# Designing a minibinder against ribosomal protein bL12

The target is the bacterial large ribosomal subunit protein bL12: MTIDEIIEAIEKLTVSELAELVKKLEDKFGVTAAAPVAVAAAPVAGAAAGAAQEEKTEFDVVLKSFGQNKIQVIKVVREITGLGLKEAKDLVEKAGSPDAVIKSGVSKEEAEEIKKKLEEAGAEVELK

The starting binder has 63 residues: SPEKRMTLMILEAMLKRAMELIPETQEALRRDPERRREYEEMLRFLYNLALRIMAIHDTVESQ

Predicted structure:
Amino acid sequence: MTIDEIIEAIEKLTVSELAELVKKLEDKFGVTAAAPVAVAAAPVAGAAAGAAQEEKTEFDVVLKSFGQNKIQVIKVVREITGLGLKEAKDLVEKAGSPDAVIKSGVSKEEAEEIKKKLEEAGAEVELK
Amino acid sequence: SPEKRMTLMILEAMLKRAMELIPETQEALRRDPERRREYEEMLRFLYNLALRIMAIHDTVESQ
């Protein structure tokens, strides 16, 4: 059975079947809900490493709303920030507050790219 | 490692499936409000499944 065949089978699972598979994988990898998720203990500079531009070129990407697809937004935030699941989830759940900063101190071009990715996931984003 | 990569691909497919089920369930709720409680419970369940899938993915990715 090829990996593509496995993926196609997964795409057809019912809720019940998906839940069973999740449980089996949790048991396999020792990820039961009570255990601390592998949260980034060393977040290392999701912060703006060296992006200073003239002209008010530093922007903060603030999440105003996660829209209709919160899970997709969480996934994109993890990809953008490198945060662990818990941290990304907590951040996305703050949507609308001034504390919901996805990234700060980035160039206009990077901020626009991040905004575009988040908006493609269904989020509403503000650049400050 | 090929095994890690395959596992991550499987988890990503699982997450995609959970995310497809969410809007399907929201549409079902819209069409059949008499069963609102059942659909709302299923949505909460699906949200939790997606988070659990992402937790496994994070764990596997960090290994």
């Amino acid at each position: 059975m090829t990996i593509d065949e496995i993926i196609e089978a997964i795409e057809k699972l019912t809720v019940s079947e998906l839940a069973e598979l999740v449980k089996k994988l949790e048991d396999k990898f020792g990820v039961t809900a009570a255990a601390p998720v592998a949260v980034a203990a060393a977040p290392v500079a999701g912060a703006a490493a060296g992006a200073a531009q003239e002209e008010k070129t530093e922007f903060d990407v603030v999440l105003k709303s996660f829209g209709q697809n919160k899970i997709q937004v969480i996934k994109v935030v993890r990809e953008i920030t490198g945060l662990g699941l818990k941290e990304a989830k907590d951040l996305v759940e703050k949507a609308g507050s001034p504390d919901a900063v996805i990234k700060s101190g980035v160039s206009k071009e990077e901020a626009e790219e991040i905004k575009k990715k988040l908006e493609e996931a269904g989020a509403e984003v503000e650049l400050k | 490692s090929p095994e890690k990569r395959m596992t991550l691909m499987i988890l990503e497919a699982m997450l995609k499936r959970a995310m497809e089920l969410i809007p399907e369930t929201q549409e079902a709720l819209r069409r059949d409000p008499e069963r609102r409680r059942e659909y709302e419970e299923m949505l909460r369940f699906l949200y939790n499944l997606a988070l659990r899938i992402m937790a496994i993915h994070d764990t596997v990715e960090s290994q």

The binder's two helices meet two regions of the target. The N-terminal region offers a hydrophobic surface, including I3, I7, I10, V15, L18, V22 and F29, bordered by acidic E11 and E26. The C-terminal region presents I71 and L85 among lysines and arginine.

All structures and binding outcomes here are computed, not measured. Each candidate makes changes to the parent sequence, the best binder so far, and is compared with it.

## 1. M9R

Binder M9, in helix 1, rests against target I7. In mutant M9R, predicted target binding is preserved.

The arginine keeps that contact, reaches target I3 and forms a salt bridge with target D4. An exposed ion pair may only repay the cost of shedding water. The parent sequence stays.

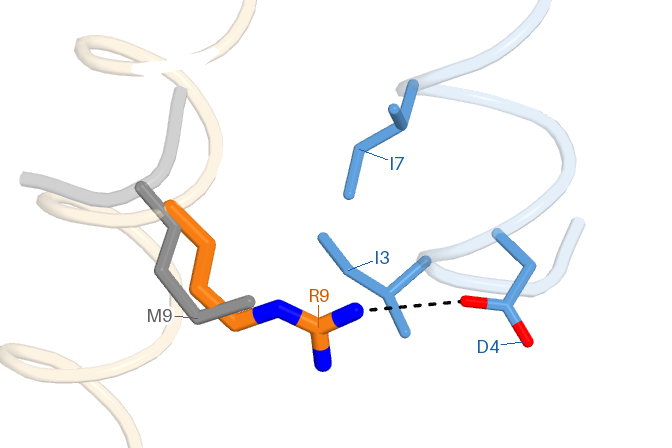
M9R beside target I3, D4 and I7, with the old side chain gray, the new one orange and target residues blue. Throughout, dashed lines are the polar contacts of just the one model drawn; the text follows the consensus of the predictions, so the two can differ.

## 2. K16R, P23D, H57Q

In helix 1, K16 pairs with target E11. Neither P23 nor helix 2's H57 has a steady partner. With these changes applied, binding is predicted to be greatly enhanced.

R16 keeps the salt bridge and also touches target I71, spanning both regions. D23 pairs with target K70 and K89, despite lying near target E93, and Q57 hydrogen-bonds to target K75. Elsewhere, binder E12 pairs with target K75 and binder L15 meets target I71.

Complementing the lysines plausibly helps, as may removing a helical proline, but no single change can be credited. This candidate becomes the parent sequence.

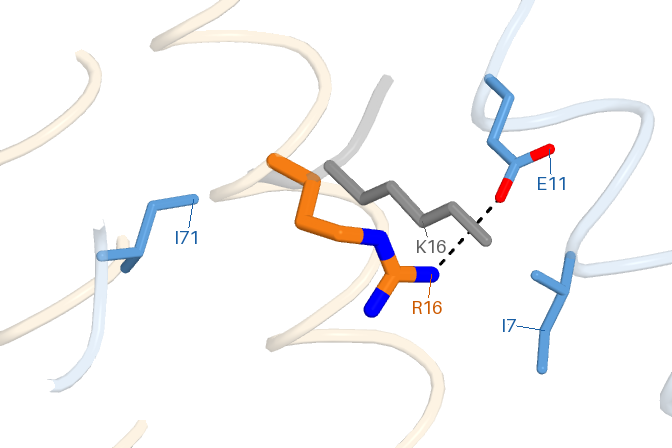
K16R with target I7, E11 and I71.

## 3. N48D

Binder N48, in helix 2, makes no lasting contact with the target. According to the prediction, the N48D variant binds worse than the parent sequence.

The aspartate has no partner either, so the contacts do not explain the loss. N48 stays.

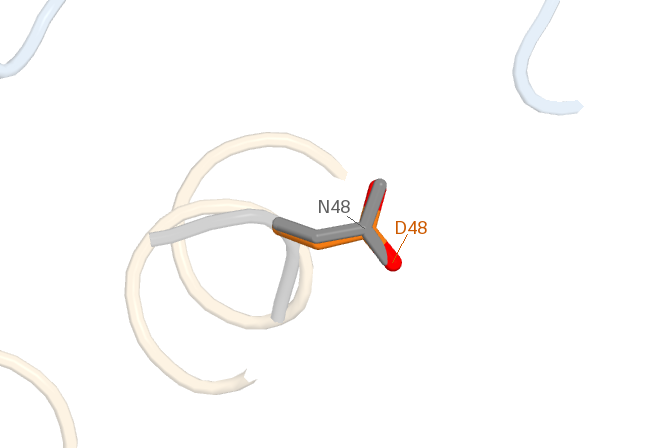
N48D, with no target residue near enough to draw.

## 4. R17L

Binder R17, in helix 1, hydrogen-bonds to the target backbone at E11 and L13 and lies against target E11 and K12. For the R17L variant, predicted affinity stays level.

Leucine instead packs against target L13 and L18. Hydrophobic burial apparently offsets the lost hydrogen bonds. The parent sequence keeps R17.

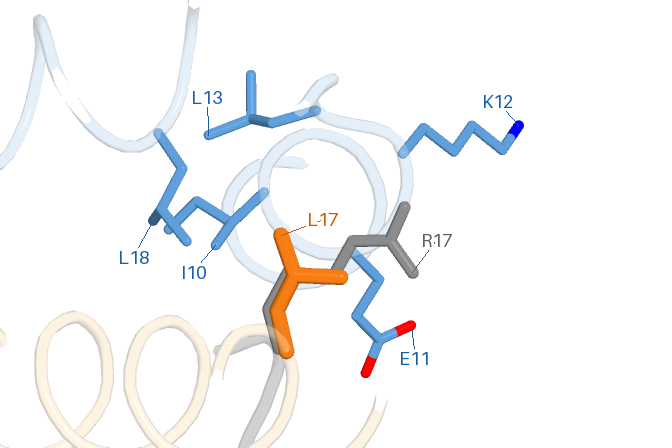
R17L among target E11, K12, L13 and L18.

## 5. L15N, A18D, D23S

Along helix 1, L15 touches target I71, A18 grazes target L18, and D23 pairs with target K70 and K89. In this mutant, modelled binding is sharply diminished.

No reliable bound arrangement emerges. Polar groups facing hydrophobic residues and the removal of salt bridges could each contribute. None of these changes is kept.

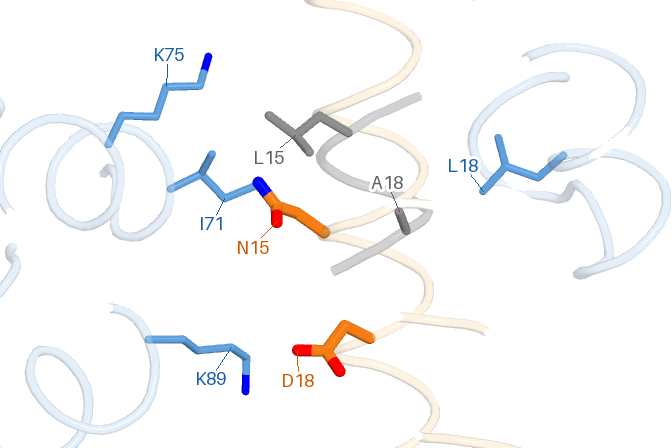
L15N and A18D laid onto the parent's pose, near target L18, I71, K75 and K89.

## 6. Y47H

Binder Y47, in helix 2, lies across target L85, K86 and K89. With Y47H applied, binding is expected to be reduced.

Histidine contacts target I71 instead, and binder M19 and I22 lose target K89. The smaller, more polar ring probably cannot cover the leucine and the lysines' hydrocarbon stems as tyrosine does. Y47 stays.

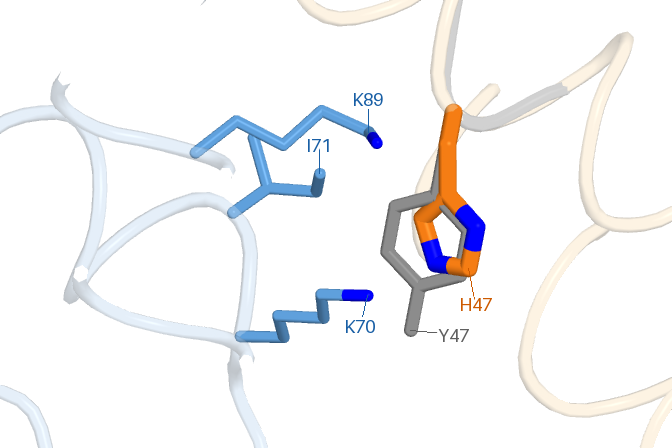
Y47H with target K70, I71 and K89, the old binder laid onto the new pose.

## 7. Q26Y, Y47E, L49V

Binder Q26, in helix 1, hydrogen-bonds to target K89. In helix 2, Y47 covers target L85, K86 and K89, while L49 meets target L18, A19 and V22. According to the prediction, this variant binds worse than the parent sequence.

Y26 touches target K86 without the old hydrogen bond, E47 retains only target L85, and V49 no longer reaches target V22. Thinner packing on both regions is a likely cause, and the candidate is dropped.

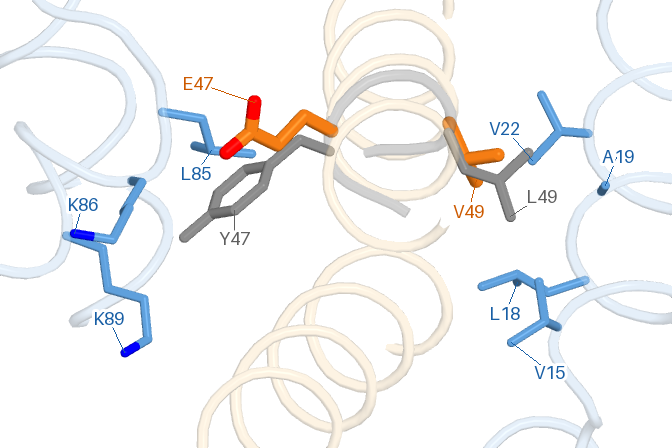
L49V and Y47E with target L18, A19, V22, L85, K86 and K89.

## 8. R16Y, M19L, A55I

Binder R16 links target E11 and I71, binder M19 touches target I71 and K89, and binder A55 brushes target V31. For this variant, computed affinity falls.

Y16 finds no steady partner, L19 keeps only target I71, and I55 remains marginal. Losing the salt bridge and the packing on target K89 may be responsible, though the effects cannot be separated. The parent sequence stands.

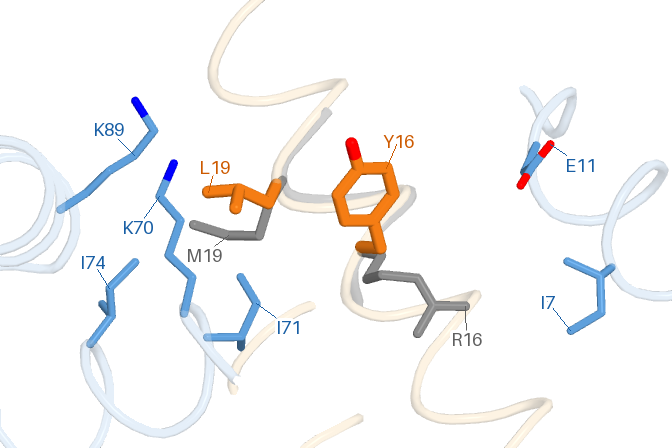
M19L and R16Y with target E11, I71, I74 and K89.

## 9. I10D, L15D, L51R

Binder I10 nestles among target I3, I6 and I10. Binder L15 and L51 touch target I71 and L85, respectively. In this mutant, predicted binding is severely diminished.

The binder cannot be placed with confidence. Each change puts a charge against a nonpolar surface, where stripping away its water is probably too costly. All are discarded.

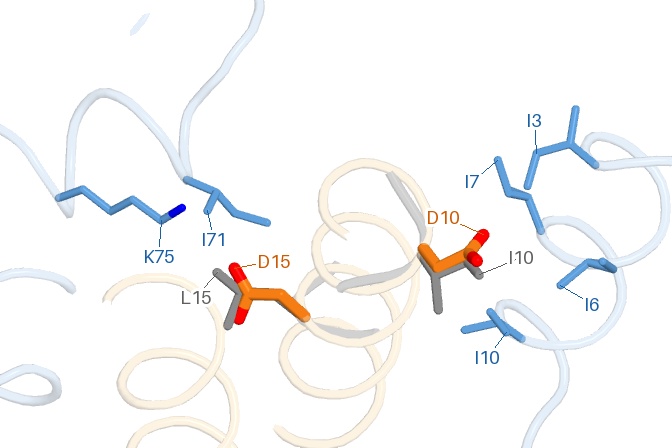
I10D and L15D laid onto the parent's pose, near target I3, I6, I10 and I71.

## 10. R52K

Binder R52, in helix 2, lies along target V22 and E26 and forms a salt bridge with the latter. With R52K applied, modelled binding is reduced.

Lysine keeps the packing but loses the salt bridge. Charge alone seems insufficient: arginine's reach and broad guanidinium group probably suit this glutamate better. R52 stays.

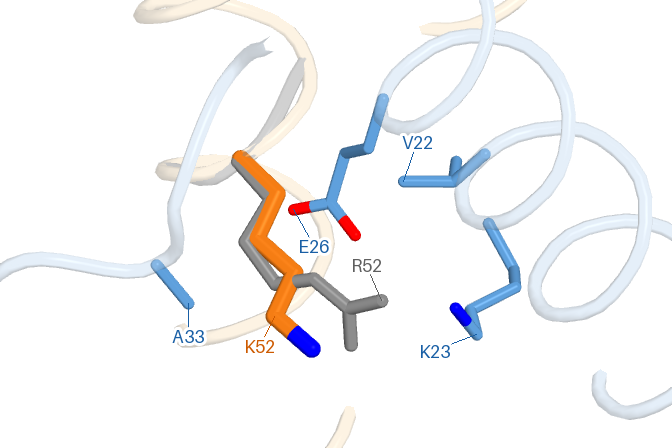
R52K beside target V22, K23 and E26.

## 11. M14R, L49I, M54L

Binder M14, in helix 1, sits among target I10, L18, L21, V22 and L25. In helix 2, L49 meets target L18, A19 and V22, and M54 meets target K75 and L85. According to the prediction, this variant binds far worse than the parent sequence.

There is no dependable pose to inspect. Burying a charge at position 14 is the chief suspect, although the two milder changes are not tested alone. The candidate is set aside.

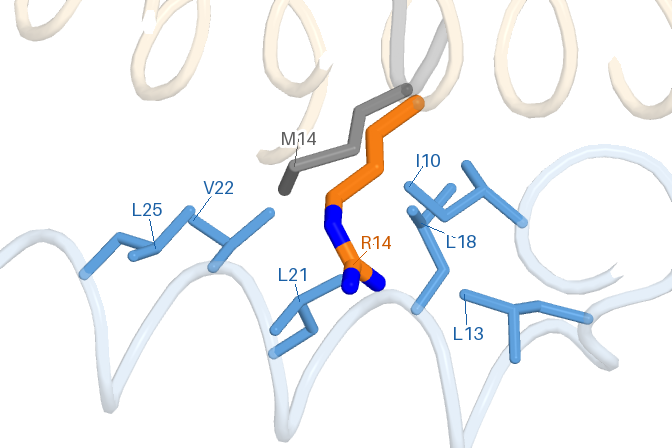
M14R laid onto the parent's pose, among target I10, L18, L21, V22 and L25.

## 12. M19F

Binder M19, in helix 1, contacts target I71 and K89. For the M19F variant, predicted affinity relative to the parent sequence rises.

Phenylalanine keeps those partners and adds target I74 and L85. Its broad, rigid ring appears to fill this hydrophobic patch more fully, outweighing the loss of the salt bridge between binder E12 and target K75. M19F joins the parent sequence.

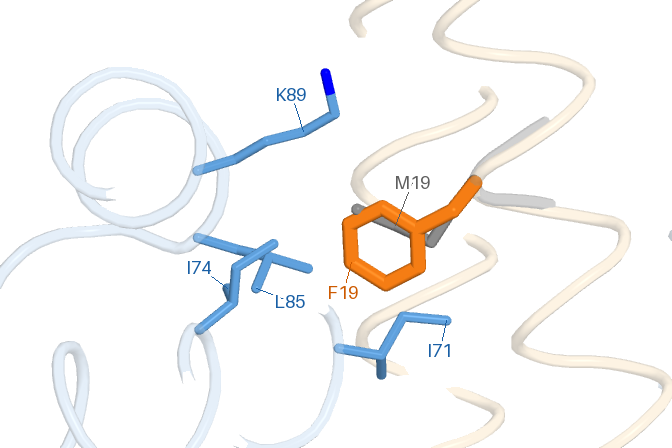
M19F with target I71, I74, L85 and K89.

## 13. E12K, M42R, R52A

In helix 1, E12 now only skims target K75. In helix 2, M42 rests on target V15, and R52 engages target V22 and E26. In this mutant, computed binding is greatly diminished.

Binder K12 and R42 have no stable partners, and A52 hardly reaches the target. Losing the salt bridge to target E26 probably hurts, as with R52K, and the lost packing on target V15 may add to it. The changes are not kept.

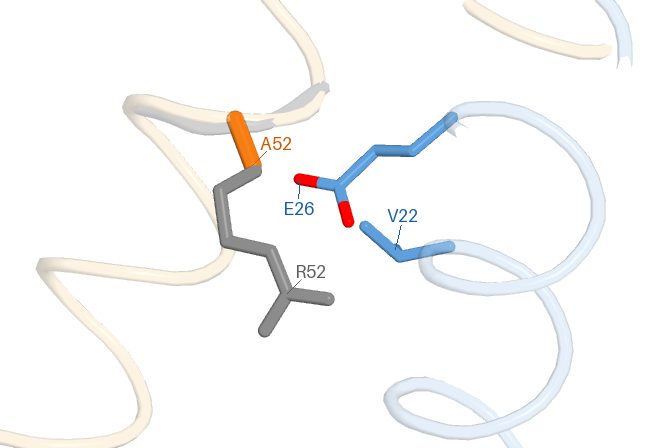
R52A with target V22 and E26, the old binder laid onto the new pose.

## 14. L51Q

Binder L51, in helix 2, leans on target L85. With L51Q applied, binding is expected to be maintained.

Glutamine makes the same contact. The position may be exposed enough for the amide to stay hydrated while its stem packs. The parent sequence retains L51.

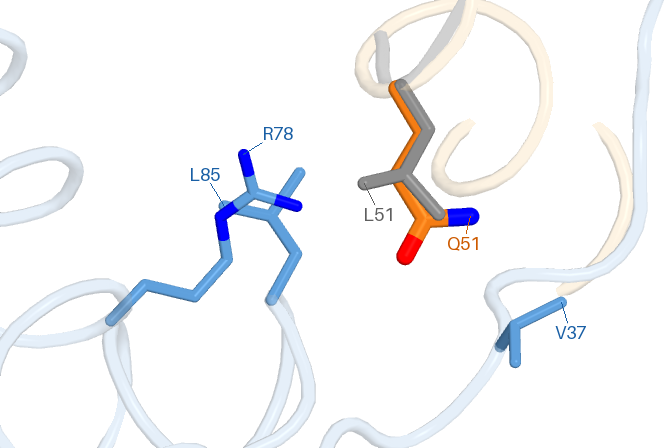
L51Q near target V37, R78 and L85.

## 15. V60I

Binder V60, near the end of helix 2, touches target F29. According to the prediction, the V60I variant binds about as well as the parent sequence.

Isoleucine meets the same ring and gains no new partner, so its extra carbon seems to add little. V60 stays.

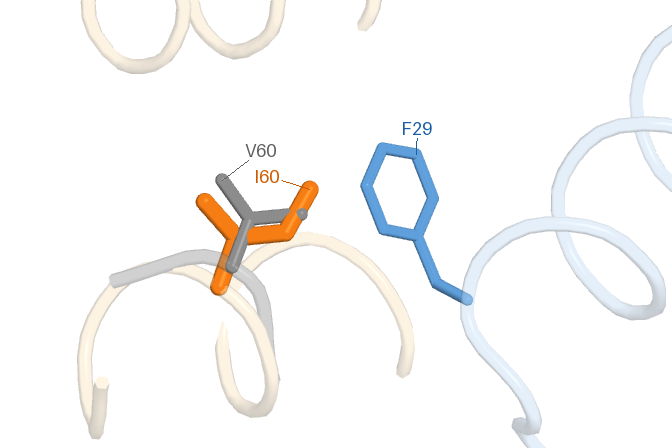
V60I beside target F29.

## 16. M9W

Binder M9 lies against target I7. For the M9W variant, modelled affinity stays level.

Tryptophan contacts target I3 instead, trading one isoleucine for another. Together with M9R, this suggests a tolerant position at the rim. M9 is retained.

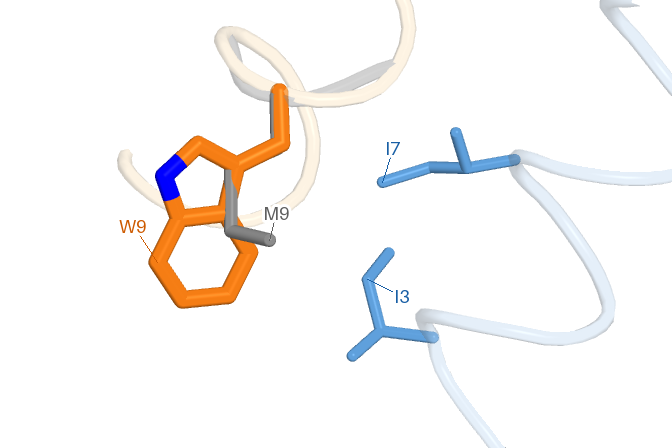
M9W with target I3 and I7.

## 17. Y47I

Binder Y47 spans target L85, K86 and K89. In mutant Y47I, predicted binding is strongly diminished.

Isoleucine holds only target L85. Hydrophobicity alone appears insufficient: as the histidine and glutamate variants also suggest, reaching the lysines seems to take tyrosine's long, flat side chain. Y47 stays.

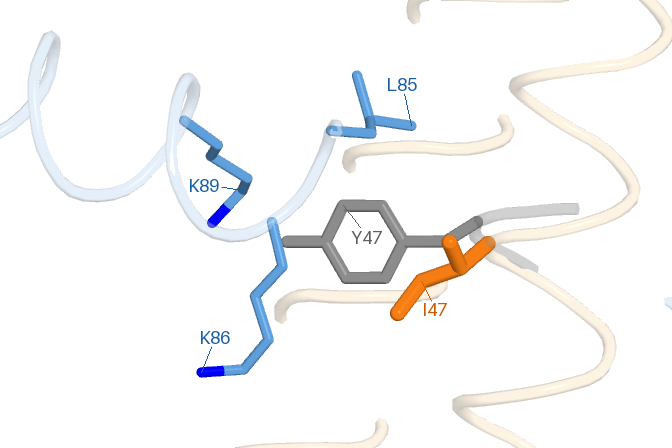
Y47I with target L85, K86 and K89.

## 18. F19I, Y47E, Q57H

Binder F19 contacts target I71, I74, L85 and K89, binder Y47 covers target L85, K86 and K89, and binder Q57 hydrogen-bonds to target K75. With these changes applied, computed binding is greatly reduced.

I19 keeps only target L85, E47 grazes target N69 and I71, and H57 meets target K86. Binder D23 switches from target K89 to K75. Removing the rings at 19 and 47 plausibly lets this region slip. The candidate is dropped.

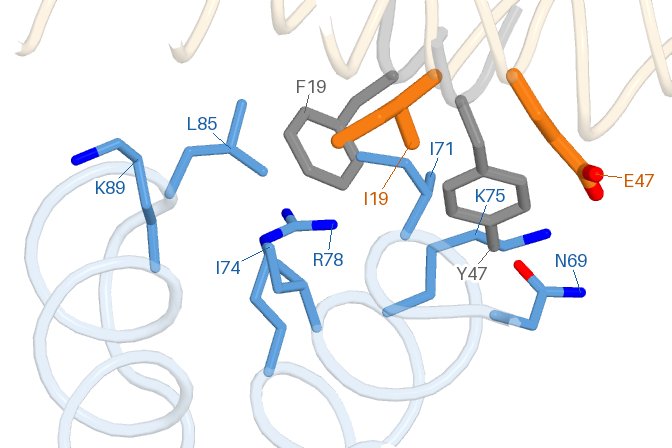
F19I and Y47E with target N69, I71, I74, L85 and K89.

## 19. A13R, L15F, A18L

In helix 1, A13 fits against target I7 and I10, L15 touches target I71, and A18 just reaches target L18. According to the prediction, this variant binds far worse than the parent sequence.

R13 pairs with target E11 but loses target I10, F15 moves to target L85, and binder L18 packs against target L18. The pose shifts, and binder R17 loses its hydrogen bond to the backbone of target E11. The combined bulk probably disrupts a close fit, and the changes are discarded.

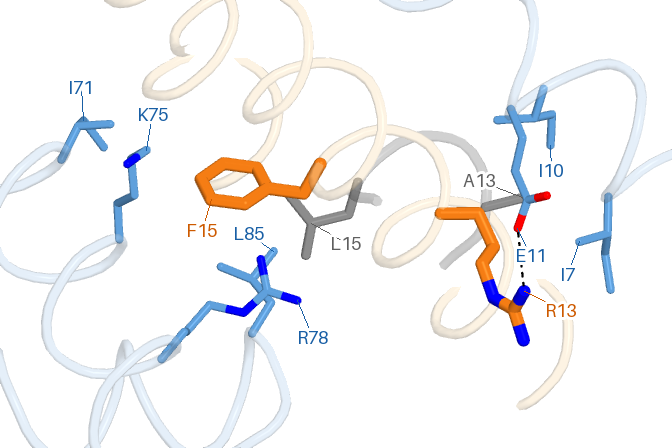
A13R and L15F with target I7, I10, E11, I71 and L85.

## What the target wants

The best design comes from candidate 12 and carries K16R, M19F, P23D and H57Q. It is predicted to bind far better than the start, with a confidently modelled interface.

Its sequence is: SPEKRMTLMILEAMLRRAFELIDETQEALRRDPERRREYEEMLRFLYNLALRIMAIQDTVESQ

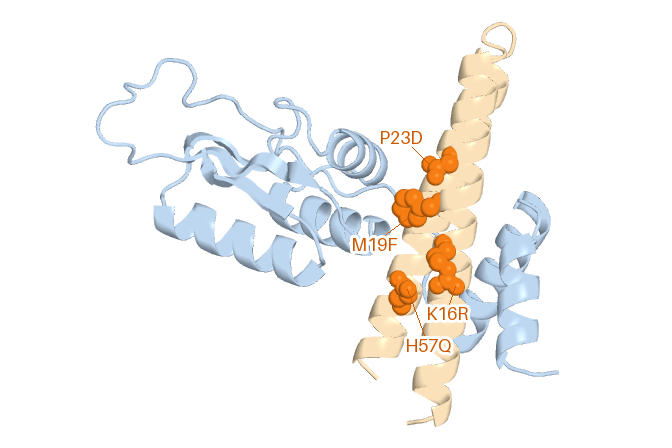
The final complex, with the target pale blue, the binder pale orange and side chains that differ from the start as orange spheres.

Against the target's N-terminal region, the predictions favor a hydrophobic face built from binder I10, M14, M42, F45, L49 and I56, with small A13 fitting closely. Binder R16 and R52 flank it, pairing with target E11 and E26.

Against the C-terminal region, they favor large aromatic side chains, binder F19 and Y47, supported by L15. Binder D23, Q26 and Q57 supply acidic or hydrogen-bonding partners for target lysines. Single changes support F19, Y47 and R52 directly, while the case for the others rests on modelled contacts or grouped changes.

Binder positions 9, 17, 51 and 60 accept the substitutions tried without predicted gain. The predictions argue against charges on the hydrophobic face, added bulk at 13, 15 and 18 together, smaller side chains at 47, aspartate at 48, and even a conservative lysine at 52.